A binder to this site has to solve two chemical problems at once: covering hydrophobic side chains where a sheet meets a helix, and accommodating the exposed backbone and charged residues around them. The target is a DRBM domain-containing protein from Omphalotaceae, and the sequence used may be just one domain of it.

Target sequence: MNEDYQESGRQSSVLSFEESCTGRSDQAVWTVVCKVDGEIKGTGTATTKAEAKNLASKQALEALGESTA

Starting minibinder, 77 residues: MVLRVVRQVIAQARKEVPPGDQSRVERIARDLERLAKEDTPRAHRKIFANFIRLGALPPHDSPPFNRLLRRFLRATQ

Predicted starting complex, target first:
């Protein structure tokens, strides 16, 4: 599937979570990148998309000087 | 000024976030209200951190939510 080649015209999100997946569906490894104003502030890698996003947001908060629990 | 836009972000999150995550929205909303009334540069940084926490909840990547975040940034720069 190559559905991701129409991207270049709609950037400028203040907050975005870019998701990617590698491996087979039963061994998928998800990577989520949290960007603030186009700058990478956090990255998470996990076996579920939801967990990877939580890790990415936690790292982004730490990069911005906020404590996480 | 910041309070108005912050309340709009809270309203957008309440509208978009699924029922299973609404308790998280309400906890964040309480902090956001307090911080918006404080209205210091430190409070503004904490507000944006809480916007990240909201943005990480489903459905995420919401254009209306992002437009409000941009308004907040313009108002605090």
């Amino acid at each position: 599937m190559n559905e991701d080649y129409q991207e270049s015209g709609r950037q400028s999100s203040v907050l975005s979570f870019e998701e990617s997946c590698t491996g087979r569906s039963d061994q998928a490894v998800w990577t989520v990148v949290c960007k603030v104003d186009g700058e990478i502030k956090g990255t998470g890698t996990a076996t579920t998309k939801a967990e990877a996003k939580n890790l990415a947001s936690k790292q982004a908060l730490e990069a911005l000087g906020e404590s996480t629990a | 000024m910041v309070l108005r836009v912050v309340r709009q972000v809270i309203a957008q999150a309440r509208k978009e976030v699924p029922p299973g995550d609404q308790s998280r929205v309400e906890r964040i909303a309480r902090d956001l209200e307090r911080l918006a009334k404080e209205d210091t540069p430190r409070a503004h940084r904490k507000i944006f951190a809480n916007f990240i926490r909201l943005g990480a909840l489903p459905p995420h990547d919401s254009p209306p939510f992002n437009r409000l975040l941009r308004r907040f940034l313009r108002a605090t720069q």

The binder faces the site with helix 3, helix 4 and the loop between them. Each mutant is made from, and compared with, the best design so far, which I call the template. All structures and outcomes here are computed predictions rather than measurements.

## Mutant 1: D61N

Binder D61, in the loop, only grazes target L15, S16 and F17. As for D61N, the binder is predicted to end up binding about as well as before. Asparagine brushes the same residues, suggesting that the charge matters little here. The template stays.

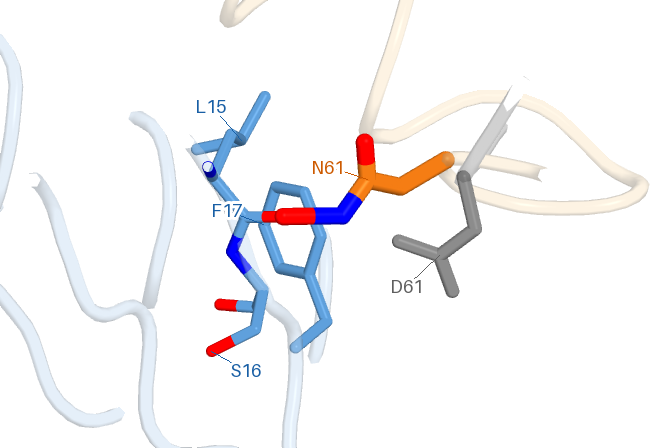
D61N near target L15, S16 and F17, with the old side chain gray, the new one orange and target residues blue. Each close-up shows one of several predicted models, with close polar atoms joined by dashes; some don't hold up in repeat predictions, and the text doesn't count them.

## Mutant 2: I52M

Binder I52, on helix 3, rests against target L15 and L61. When you put I52M into the binder, predicted affinity falls. Methionine keeps both contacts and reaches target A60, but binder R53 loses its hydrogen bond to the backbone of target S67. The longer side chain may seat the helix differently, and isoleucine is retained.

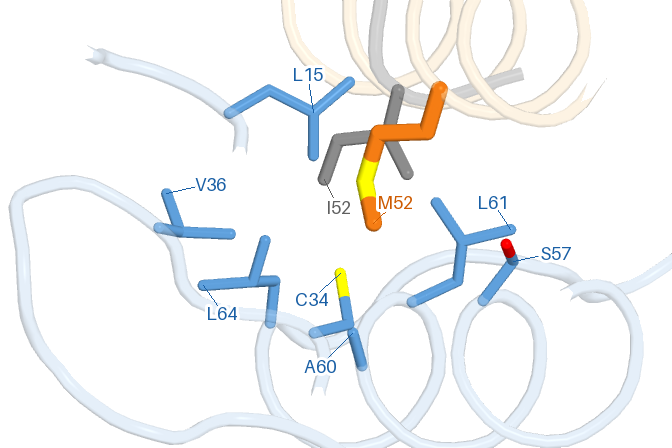
I52M among target L15, C34, V36, S57, A60, L61 and L64.

## Mutant 3: G55W

Binder G55, on helix 3, lies just within reach of target L15 and F17. Taken on its own, G55W appears to disfavor binding in the prediction. Tryptophan lies against target F17 and K53, but hydrogen bonds vanish from binder H60 to target K53 and from binder N66 to the backbone of target V14 and L15. The bulky ring probably props the surfaces apart. Glycine stays.

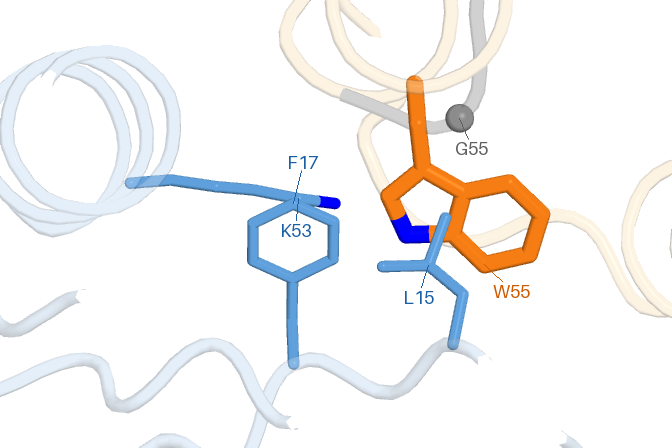
G55W beside target L15, F17 and K53.

## Mutant 4: G20K+P63R

Neither binder G20, in a loop, nor P63, on helix 4, touches the target consistently. With G20K+P63R, the binder is predicted to end up binding better, and this becomes the template. The new residues make no lasting contact either, although binder N66 now leans on target S13. The contacts do not really explain the gain, and neither replacement can be credited alone.

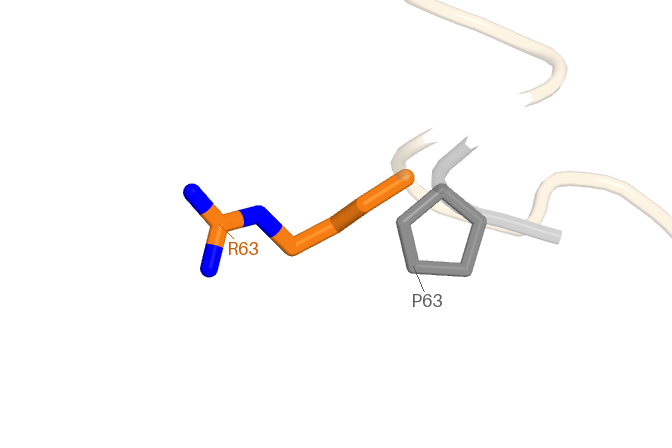
P63R, with no target residue near enough to draw.

## Mutant 5: N66V

Binder N66, on helix 4, touches target S13 and hydrogen-bonds to the backbone of target V14 and L15. When you put N66V in, predicted affinity falls steeply, and the binder can no longer be placed reliably on the target. An amide can both donate and accept hydrogen bonds, while the valine side chain does neither, so an anchor has probably been removed. Asparagine is kept.

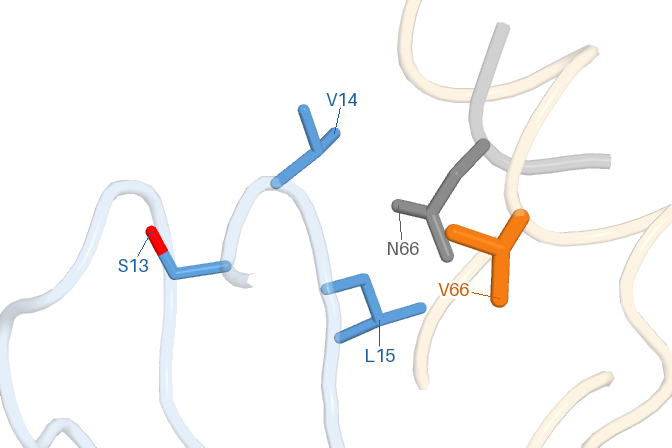
N66V beside target S13, V14 and L15.

## Mutant 6: L69M

Binder L69, on helix 4, covers target V14 and L15. By itself, L69M appears to disfavor modelled binding and is dropped. Methionine holds only L15 and the binder shifts, making new hydrogen bonds to target E19 and K53 but lifting its A56 off target F17. Both side chains are hydrophobic, so leucine's branched shape is the likely advantage.

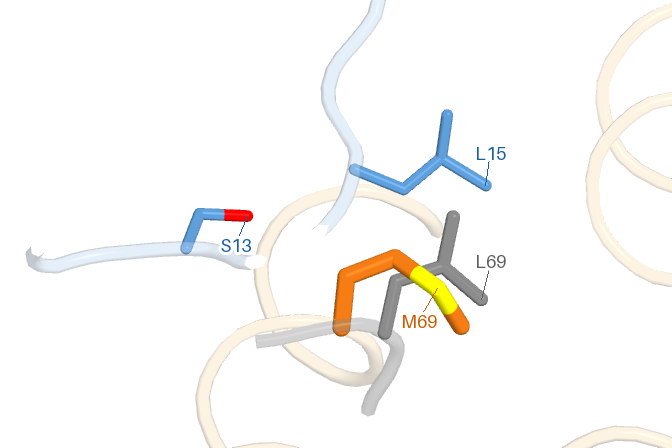
L69M near target S13 and L15, with the old binder overlaid on the new pose.

## Mutant 7: P59E

Binder P59 sits in the loop without any persistent target contact. As for P59E, the binder is predicted to bind far better, making this the new template. Glutamate merely skims target K49, while the backbone of binder P58 takes over from H60 in hydrogen-bonding to target K53. Removing the proline may free the loop to present its backbone to that lysine.

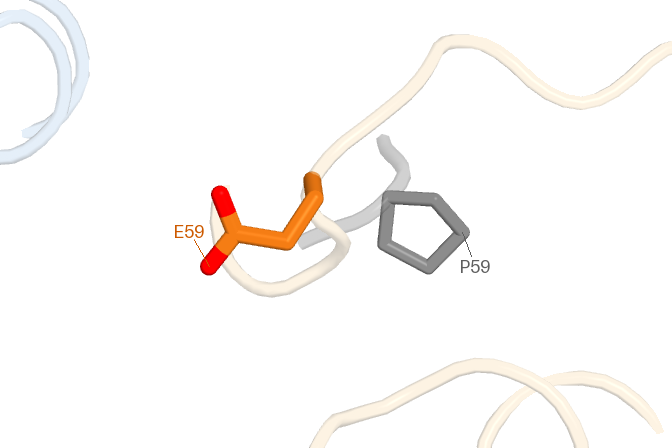
P59E, with the old binder overlaid on the new pose and no target residue close enough to show.

## Mutant 8: P58M+L73E

Binder P58 bonds through its backbone to target K53, and binder L73, on helix 4, rests on target V14. When you put P58M+L73E in, predicted affinity rises, and both are carried forward. Both contacts survive, and binder A56 now also meets target K53. E73 lies near target D37, normally an unfavorable pairing of charges. Further relaxation of the loop might outweigh that, but the two effects cannot be separated.

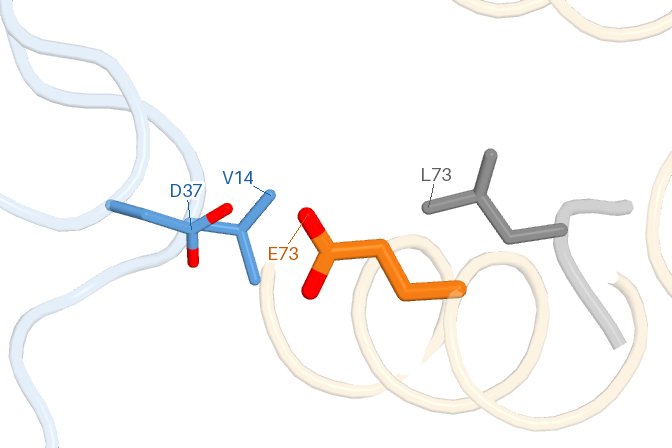
L73E beside target V14 and D37.

## Mutant 9: M58N

Binder M58 engages target K53 only through its backbone. Taken alone, M58N appears strongly unfavorable for predicted binding. That bond persists, but the binder moves, pulling its F48 off target V14 and V36 and its A56 off target F17. A short polar side chain can bond to nearby backbone and may reshape the loop. Methionine stays.

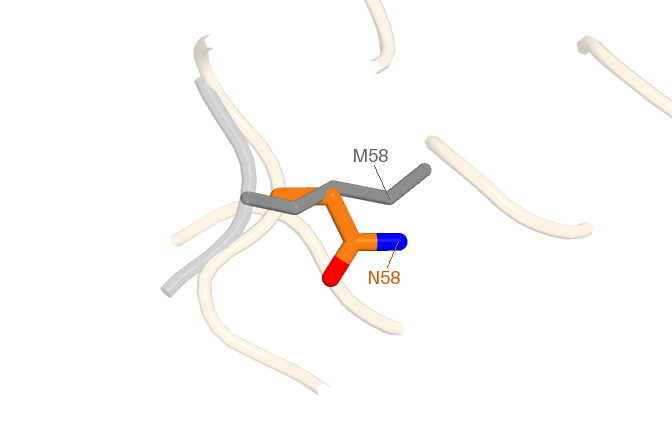
M58N, with the old binder superposed on the new pose and no target residue within drawing range.

## Mutant 10: M58D+R70S

Binder M58 supplies the backbone bond to target K53. On helix 4, binder R70 bonds to the backbone of target S12, lies on V14 and forms a salt bridge with D37. With M58D+R70S, the binder is expected to end up binding far worse. Aspartate keeps the backbone bond, but serine only grazes target S13, and the pose changes. Either the lost arginine contacts or a disturbed loop could be responsible, and neither replacement is kept.

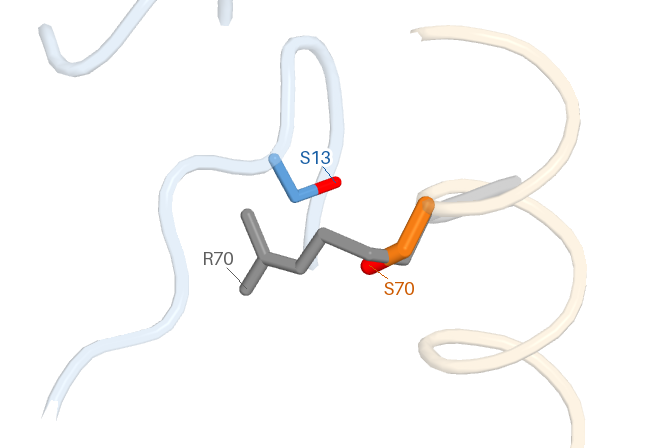
R70S near target S13, with the old binder overlaid on the new pose.

## Mutant 11: F48M+R53W

On helix 3, binder F48 covers target V14 and V36, while binder R53 touches target L61 and bonds to the backbone of S67. When you introduce F48M+R53W, computed affinity falls. Methionine scarcely reaches V14, and tryptophan spreads over target S57, K58 and L61 without the hydrogen bond. Either loss could outweigh the added packing. The template is unchanged.

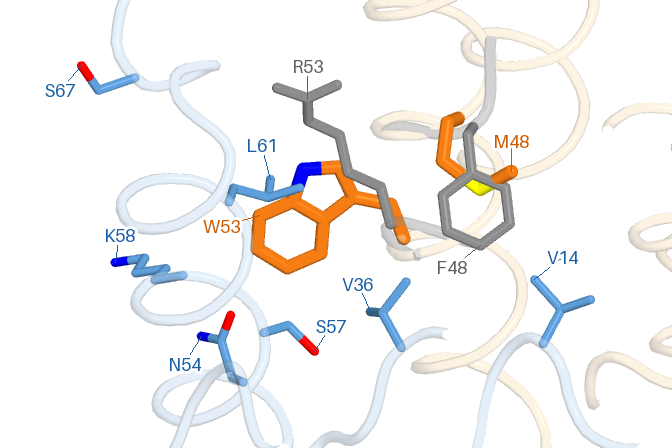
F48M+R53W with target V14, V36, N54, S57, K58, L61 and S67.

## Mutant 12: A56V+M58Q

Binder A56, on helix 3, sits against target F17 and K53, the lysine also held by the backbone of binder M58. Taken as a pair, A56V+M58Q appears neutral for predicted binding and is not adopted. Valine touches only F17, and glutamine preserves the backbone bond. Glutamine's methionine-like length may suit the loop, though the two replacements could also offset each other.

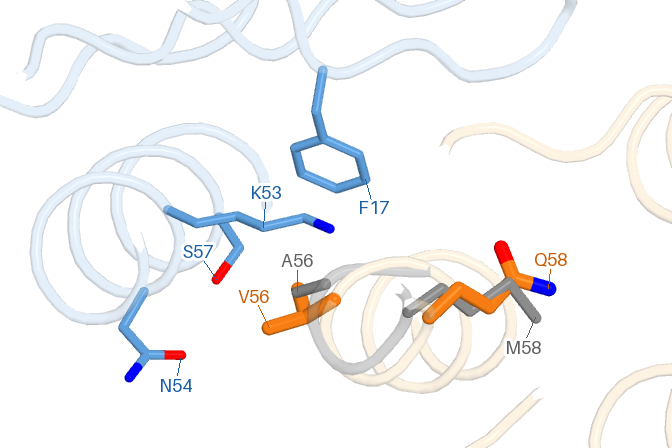
A56V+M58Q with target F17, K53, N54 and S57.

## Mutant 13: R74S

Binder R74, on helix 4, has no regular partner on the target. As for R74S, the binder is predicted to bind much as before. Serine finds no partner either, as expected for a position outside the interface. The template keeps arginine.

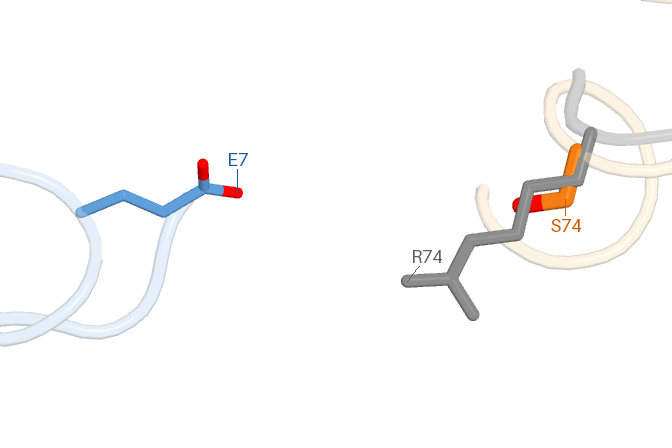
R74S with target E7.

## Mutant 14: E59H

In the current template, binder E59 lightly brushes target E19 and K53. When you put E59H in, predicted affinity holds. Histidine makes the same glancing contacts, which suggests that the earlier gain here came from losing proline more than from adding negative charge. Glutamate remains.

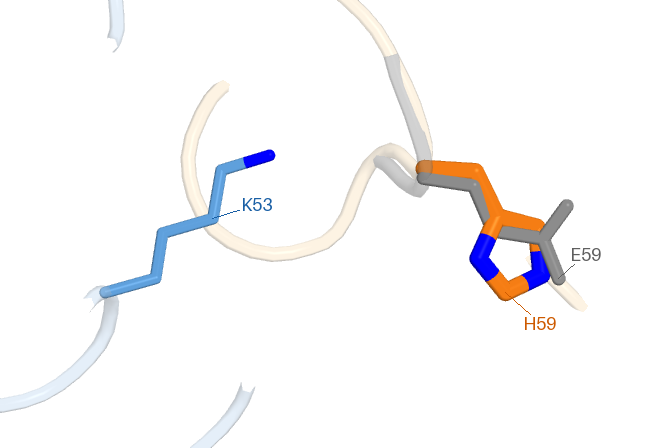
E59H near target K53.

## Mutant 15: A56D

The methyl group of binder A56 lies beside target F17 and K53. On its own, A56D appears binding-neutral in the prediction. Aspartate instead hydrogen-bonds to target N54 and S57, and the backbone of binder G55 bonds to target K53. These bonds may just repay the lost packing and the cost of stripping water from a carboxylate. Alanine stays.

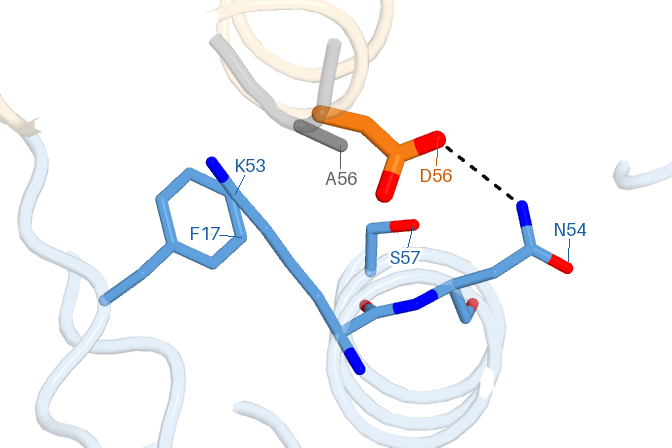
A56D among target F17, K53, N54 and S57.

## Mutant 16: L69P+R74E

Binder L69 lies over target V14 and L15, while binder R74 stands clear. With L69P+R74E, the binder is predicted to end up binding far worse, so the pair is dropped. Proline still touches both residues and glutamate makes no stable contact, but the binder slides, separating its F48 from target V36 and its A56 from target F17 and K53. I suspect proline distorts helix 4, although the charge reversal may contribute.

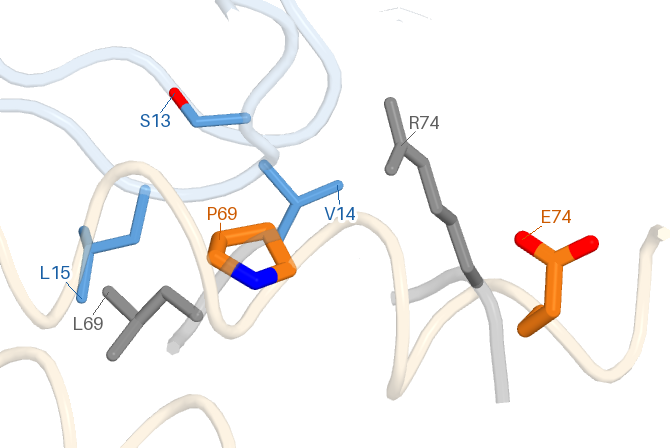
L69P+R74E with target S13, V14 and L15, and the old binder superposed on the new pose.

## Mutant 17: A49V+L69G

Binder A49, on helix 3, meets target E66, and binder L69 covers target V14 and L15. Taken together, A49V+L69G appears to disfavor modelled binding strongly and is not kept. Valine retains the E66 contact, but glycine hardly reaches L15 and the binder repositions. Losing leucine's bulk and helical preference is a plausible cause, though valine's share is unknown.

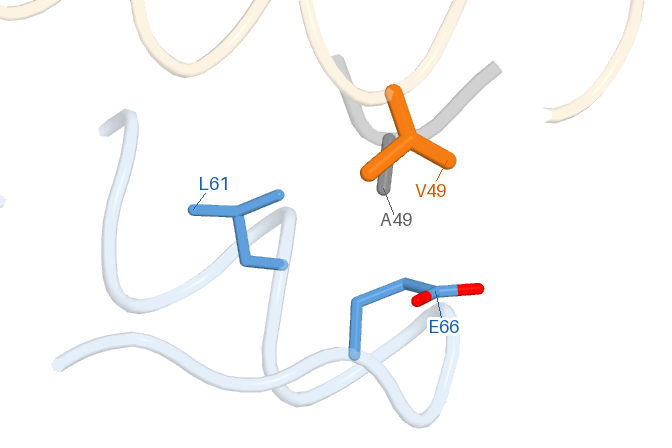
A49V beside target L61 and E66.

## What this target wants

The best design is mutant 8, which carries G20K+P58M+P59E+P63R+L73E. It is predicted to bind far better than the starting design, with a confidently modelled interface.

Final sequence: MVLRVVRQVIAQARKEVPPKDQSRVERIARDLERLAKEDTPRAHRKIFANFIRLGALMEHDSRPFNRLLRRFERATQ

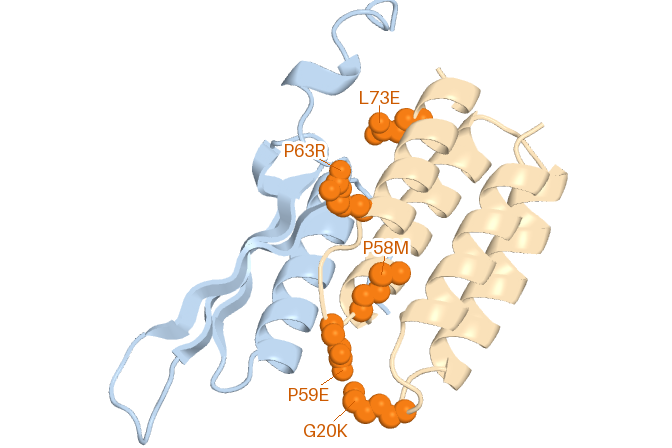
The final complex, with the target pale blue, the binder pale orange and side chains that differ from the start as orange spheres.

The predictions favor a binder that engages both the backbone and the side chains of target V14 and L15. On binder helix 4, that means an asparagine at 66 for hydrogen bonding and a leucine at 69 for a close hydrophobic fit. On helix 3, they prefer isoleucine to methionine at 52, against target L15 and L61. The binder's aromatic F48 and its backbone-bonding arginines R53 and R70 also look worth keeping, although each was replaced only as part of a pair.

In the binder's loop, the predictions favor a backbone able to reach target K53, with glutamate or histidine in place of proline at 59 and probably a long side chain at 58. Binder positions 56, 61 and 74 each tolerate at least one polar replacement. The changes to avoid are great bulk at 55, short polar residues at 58, loss of the amide at 66, and a flexible or helix-breaking residue at 69. Extra contacts offer little predicted benefit when they displace the backbone hydrogen bonds or the packing already in place.